# Editing a minibinder against a Bacteroidota exo-alpha-sialidase

A tryptophan in a loop of the target, an exo-alpha-sialidase from Bacteroidota, lay against a row of side chains on the second helix of an 87-residue minibinder. The binder's first helix and extended N-terminal segment covered neighboring target strands. All structures and binding effects described here were computed, and none was measured.

Target sequence (possibly one domain of the enzyme): MPAPLLLRNGRDIVFAIEDNGFRNFKPYLIHSTIGQNWRQLVTGNSPDRWYALSEPIPDTLYAGAPYLRQLPTGETVLSYQGTENRINRMSNAEMKVVISDRNARNFGQKSVPFILPAGKSGLWNSLSVLAGSTLIALTSTNGYSTKGDVEVWMIKGRLMQ

Starting binder: VFEAEEAVDPDDGPIDDEELDRVVRDDMEFFDRLEPAFEEFFEEAGMNEDDPDDRRFFEFFDDALEFQPAKFDFLFRNAFRRRRRFF

Every edit was made to the binder, and each variant was compared with the incumbent, the best design up to that point.

## 1. F41Y and Q68G

Binder F41, in helix 1, rested on target S32 and W38. Q68, in helix 2, lay against target P2, A3 and P4 and hydrogen-bonded to the P2 backbone. The calculation disfavored the variant. Y41 kept the same partners, but G68 had none, so removing the glutamine side chain was the likelier cost.

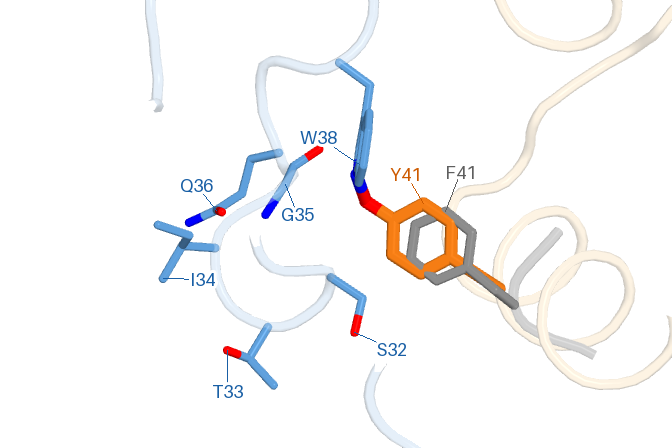
F41Y near target S32, I34 and W38, with the old side chain gray, the new one orange and target residues blue. Throughout, dashed lines are the polar contacts of just the one model drawn; the discussion ignores those that don't recur across predictions.

## 2. E19S and R33Q

In helix 1, E19 touched target L130 and formed a salt bridge with target K156, while R33 only grazed target L6. The pair was expected to reduce affinity. Neither new residue held a steady contact, and losing the charge pair with K156 probably mattered most.

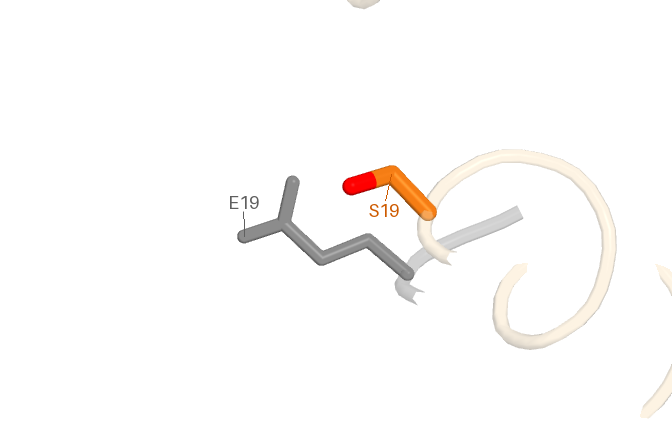
E19S, with the old binder laid onto the new pose and no target residue close enough to draw.

## 3. F2H and A37F

F2, in the N-terminal loop, occupied a hydrophobic pocket including target V97, P113, L135 and I155. A37, in helix 1, touched target L6. By the model, this variant was less likely to bind. F37 additionally reached target I34, but the pose shifted, H2 left the pocket, and backbone hydrogen bonds to target R158 and M160 disappeared. Histidine was plausibly too polar to anchor this segment.

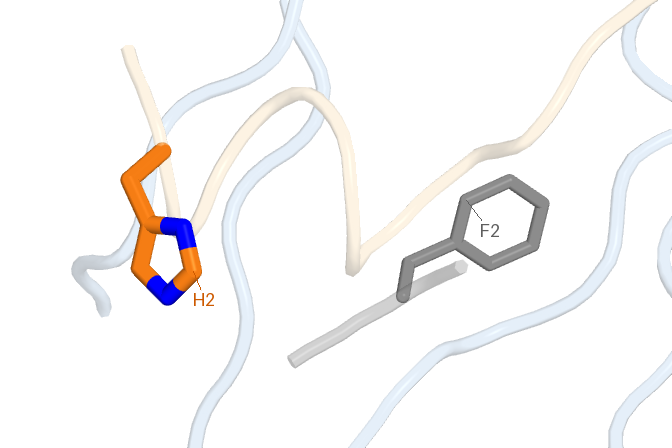
F2H, with the old binder laid onto the new pose and no target residue within drawing range.

## 4. F2W, E5Q, F38Y and E44L

F2 sat in its pocket, and E5, in the binder's strand, paired with the backbone of target K156. In helix 1, F38 lay on target I13 and F15, and E44 had no steady partner. Predicted affinity fell. W2 stayed at the pocket but lost target V97, I155 and L159, while the other edited positions lost no contacts. The larger ring may have fitted poorly, though it was not tested alone.

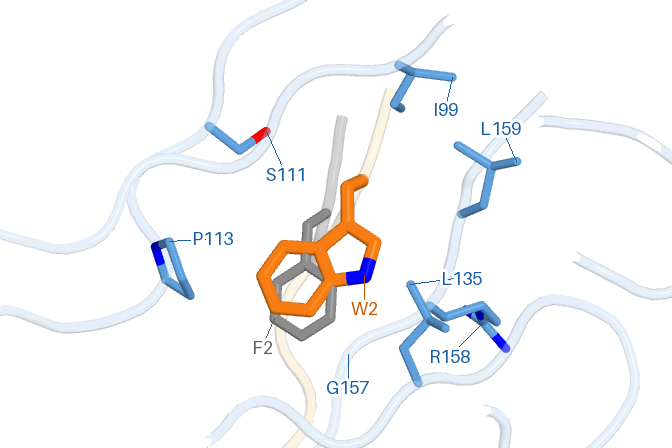
F2W beside target S111, P113, L135 and G157.

## 5. E3D, A4S, G46L and A64R

Near the N-terminus, E3 paired with the backbone of target R158 and A4 touched target I155. Loop residue G46 brushed target R39, and A64, in helix 2, sat against target P2 and P4. The calculation strongly disfavored the set, and no reliable pose emerged. A long, charged arginine might have crowded the two prolines, but any of the edits could have contributed.

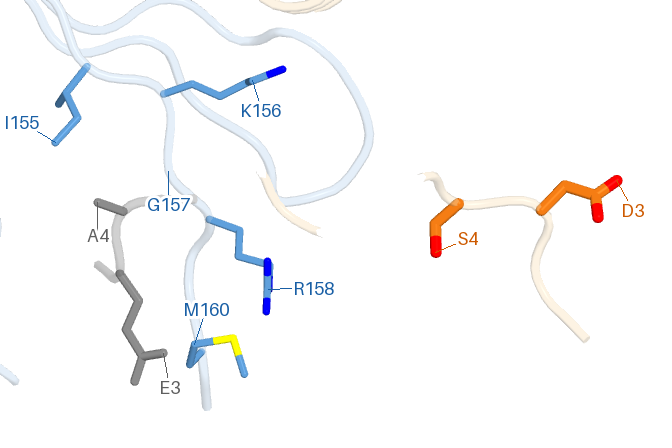
E3D and A4S near target I155, R158 and M160, with the variant laid onto the earlier design's pose.

## 6. D27M and K71R

D27, in helix 1, formed a salt bridge with target R69 and a hydrogen bond with target S128. K71, in helix 2, lay along target Y67 and W124. These edits were expected to reduce affinity. M27 touched only target L138, and R71 retained only W124. Methionine could replace neither of the aspartate's polar interactions, a likely source of the penalty.

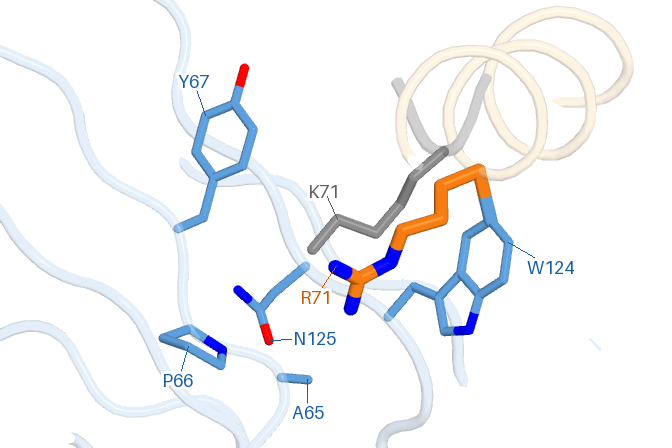
K71R near target Y67, W124 and N125.

## 7. E6I and D27Q

E6, in the binder's strand, had no steady target contact, while D27 engaged target R69 and S128. The variant was favored by the calculation and became the incumbent.

The pose shifted, and the N-terminal segment slid by four residues. I6 entered the pocket F2 had occupied, meeting target V97, I99, L135 and L159, while binder E5 and A7 took over the backbone pairing with target M160 and R158. Q27 gave up the salt bridge but hydrogen-bonded to target Y67, S128 and the L127 backbone. Both the new hydrophobic anchor and this polar network may have helped.

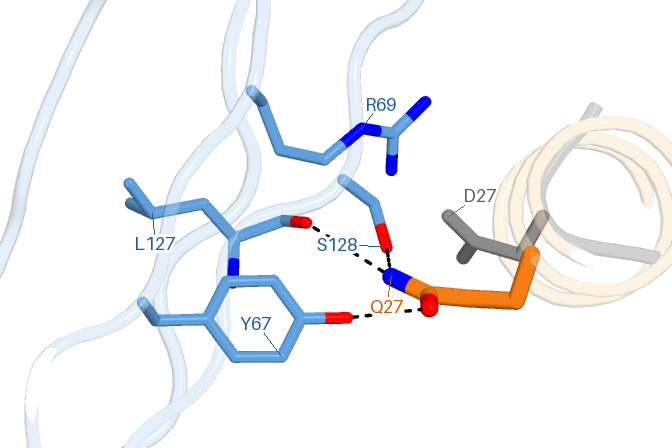
D27Q among target Y67, R69, L127 and S128.

## 8. E5Y, R22F, F30L and F67W

E5 paired with the backbone of target M160. In helix 1, R22 skimmed target L130 and A131, and F30 covered target L5 and R69. F67, in helix 2, touched target M1 and W124. The model made this variant far less likely to bind. L30 lost L5, and a few contacts vanished elsewhere, yet Y5, F22 and W67 all met the target. The contacts did not explain so large a drop.

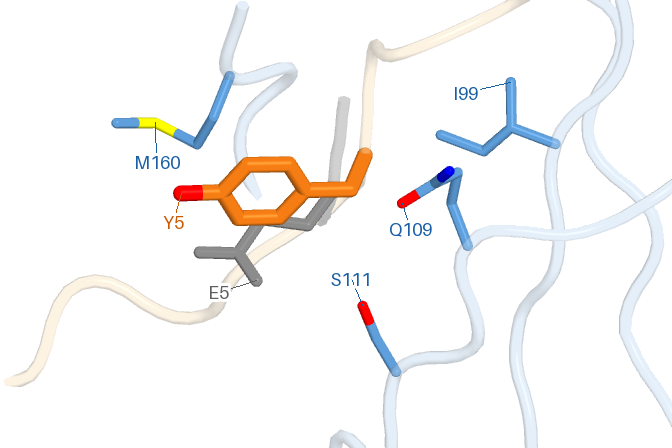
E5Y near target I99, Q109, S111 and M160.

## 9. E44F and F72R

E44, in helix 1, now touched target I34, and F72, in helix 2, touched target L138. The pair was disfavored by the calculation. F44 kept I34 as its partner, whereas R72 had no steady contact. A charged side chain probably suited the nonpolar surface at L138 less well than a ring.

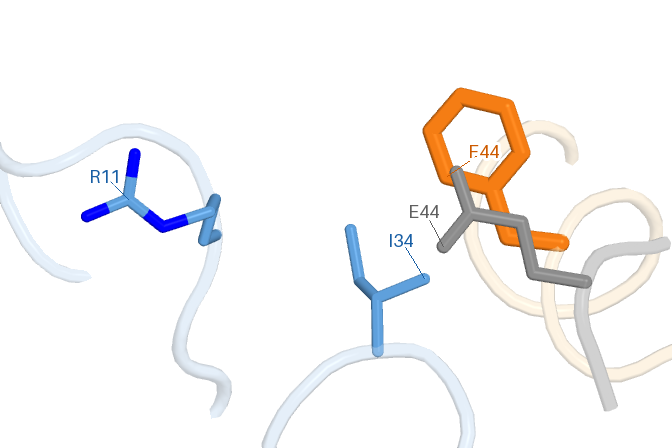
E44F near target R11 and I34.

## 10. V23A and F57A

V23, in helix 1, lay against target S128 and I136, and F57, in helix 2, against target W38 and L41. The two edits were expected to enhance affinity, and both passed into the new incumbent. A23 made a backbone hydrogen bond to S128, and A57 still touched W38. Less bulk may have let the helices settle better, although the contacts, mostly losses, explained little of the gain.

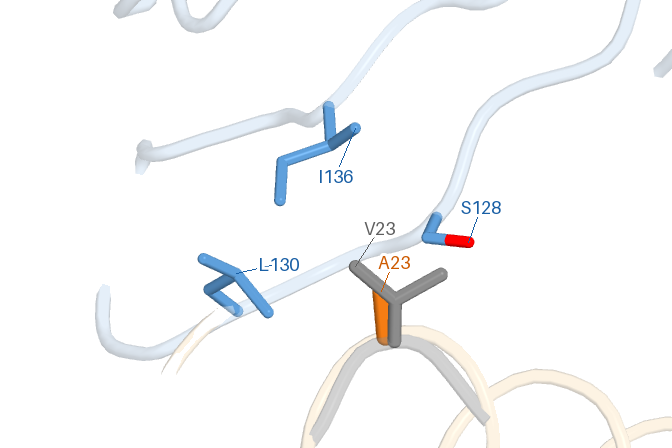
V23A beside target S128, L130 and I136.

## 11. L75Y and R81K

In helix 2, L75 nestled among target W124, N125, L138, S140 and V152, while R81 had no steady partner. By the model, binding became less likely. K81 was equally unengaged. Y75 gained a hydrogen bond to S140 but lost N125 and V152, and binder F72 and F74 also lost contacts. The site seemed to fit leucine better than a long, rigid ring.

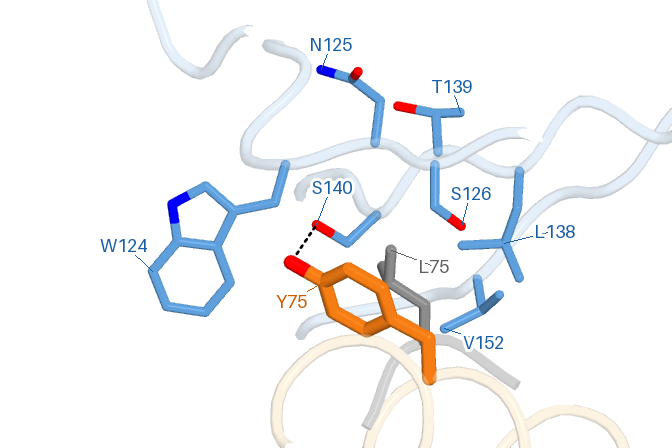
L75Y among target W124, L138, S140 and V152.

## 12. F41Y and D53A

F41 still rested on target S32 and W38, and D53, in helix 2, made only glancing contact with target R39. Expected affinity was essentially unchanged, and the incumbent stayed. Y41 added a hydrogen bond to the S32 backbone, while A53 remained peripheral. The tolerance of tyrosine here supported Q68G as the main cost in variant 1, although the background differed.

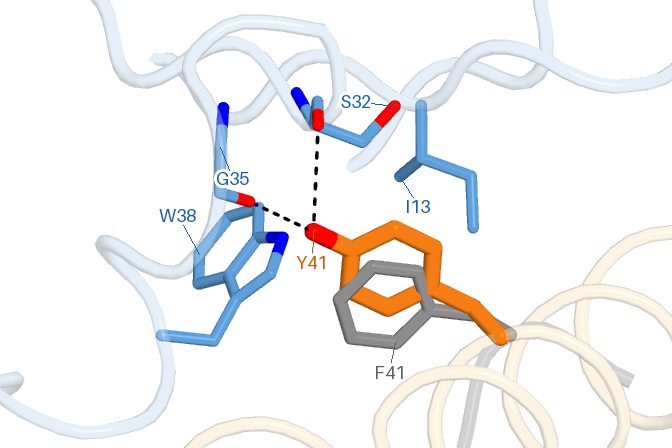
F41Y near target I13, S32 and W38.

## 13. L20F, A23H, F61M and L75S

In helix 1, L20 touched target M154 and A23 bonded through its backbone to target S128. In helix 2, F61 lay on target F15 and W38, and L75 filled the site beside target W124. This combination was expected to reduce affinity sharply, and the model could not place it with confidence. Crowding at positions 20 and 23 and lost hydrophobic surface at 61 and 75 were all plausible causes.

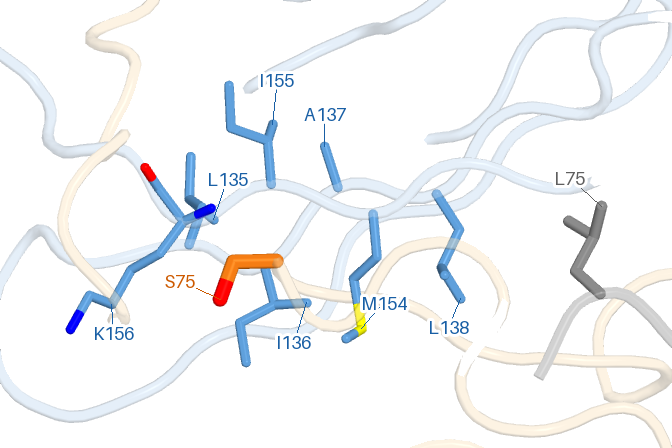
L75S, with the variant laid onto the earlier design's pose and target I136, L138 and M154 among the residues drawn.

## 14. V1M, V8F, F41Q and F76M

V1 had no steady contact, and V8, just past the binder's strand, touched only target I155. F41 lay on target S32 and W38, and F76, in helix 2, on target L138. The calculation favored the variant, and all four edits were carried forward.

F8 spread across target V97, P113, L135, A137 and I155, joining binder I6 in the pocket. Q41 hydrogen-bonded to target S32 and the R11 backbone and touched target I13. M76 kept L138, and the binder's M1 stayed free. Fuller occupation of the pocket was an appealing explanation, but Q41 could also have contributed.

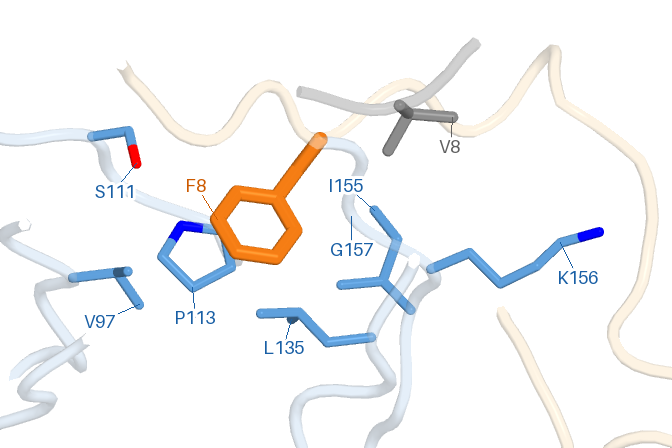
V8F among target V97, P113, L135 and I155.

## 15. I15V and K71E

Loop residue I15 touched target I136, M154, I155 and K156. K71 lay on target W124 and hydrogen-bonded to the target N125 backbone. The variant was less likely to bind, by the model. V15 no longer reached K156, and E71 kept W124 but lost the hydrogen bond. Glutamate cannot donate to a backbone carbonyl as lysine can, which may account for part of the decline.

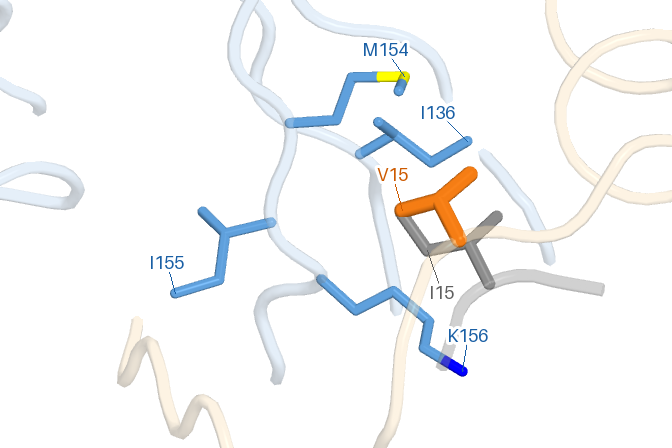
I15V beside target I136, M154, I155 and K156.

## 16. Q68M and K71R

Q68 hydrogen-bonded to the target P2 backbone and touched target A3 and Y67, while K71 engaged target W124 and N125. The calculation had no clear preference, so neither edit was kept. M68 lost the hydrogen bond but lay against target A3, P4 and Y67. R71 bonded to the backbones of target A65, P66 and N125. Gains and losses may have canceled, and the tolerance of arginine pointed toward D27M as the cost in variant 6.

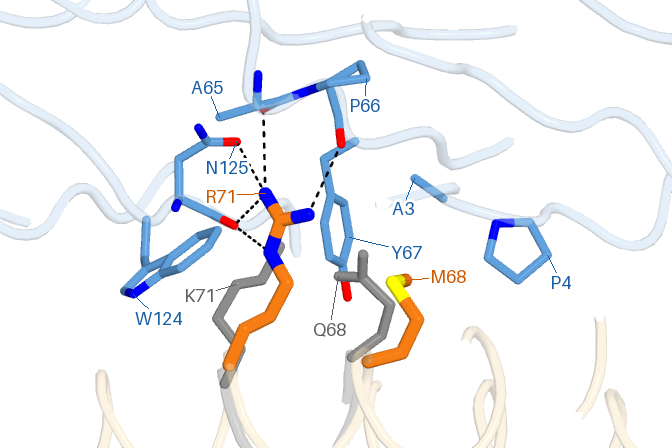
K71R and Q68M near target A3, P4, Y67, W124 and N125.

## 17. E19D and A79V

E19 touched target L130 and formed its salt bridge with target K156, and A79, in helix 2, touched target V152. Predicted affinity stayed about level, and the incumbent was retained. D19 preserved the salt bridge, and V79 additionally reached target M154. Together with variant 2, this suggested that the charge at position 19 mattered more than the exact length.

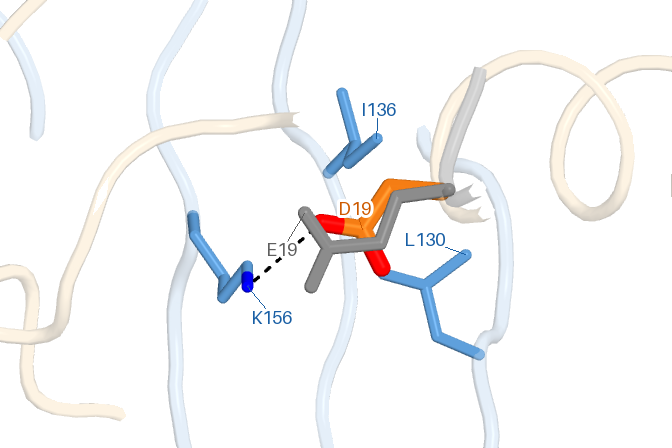
E19D near target L130, I136 and K156.

## What the predictions favored

The best design was variant 14, which carried V1M, E6I, V8F, V23A, D27Q, F41Q, F57A and F76M. The calculation favored it far above the start and gave it a confident interface.

Final binder: MFEAEIAFDPDDGPIDDEELDRAVRDQMEFFDRLEPAFEEQFEEAGMNEDDPDDRRAFEFFDDALEFQPAKFDFLMRNAFRRRRRFF

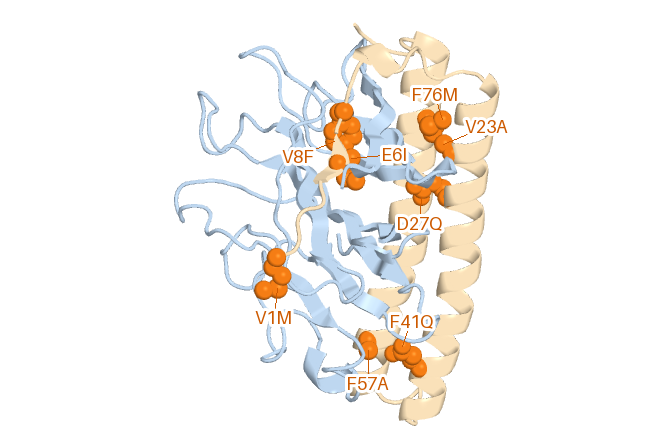
The whole final complex, with the target pale blue, the binder pale orange and side chains that differ from the start as orange spheres.

Since edits always came in groups, preferences at single positions remained inferences. The predictions favored hydrophobic anchors, binder I6 and F8, in the pocket around target V97, P113 and L135, with backbone pairing to target R158 and M160 alongside. They also favored leucine at binder 75, between target W124, L138 and V152. Binder F30, F38, F60 and F61 covered the surface around target P2, P4, L5 and F15.

Polar positions did best with matched partners: an acid at binder 19 for target K156, glutamine at 27 for target Y67 and S128, glutamine at 41 for target S32, and lysine or arginine at 71 for the target N125 backbone. Alanine suited binder 23 and 57, while glutamine and methionine both served at 68.

The disfavored variants suggested avoiding histidine or tryptophan as the pocket anchor, serine at binder 19, methionine at 27, glycine at 68, glutamate at 71, arginine at 64 or 72, and tyrosine or serine at 75.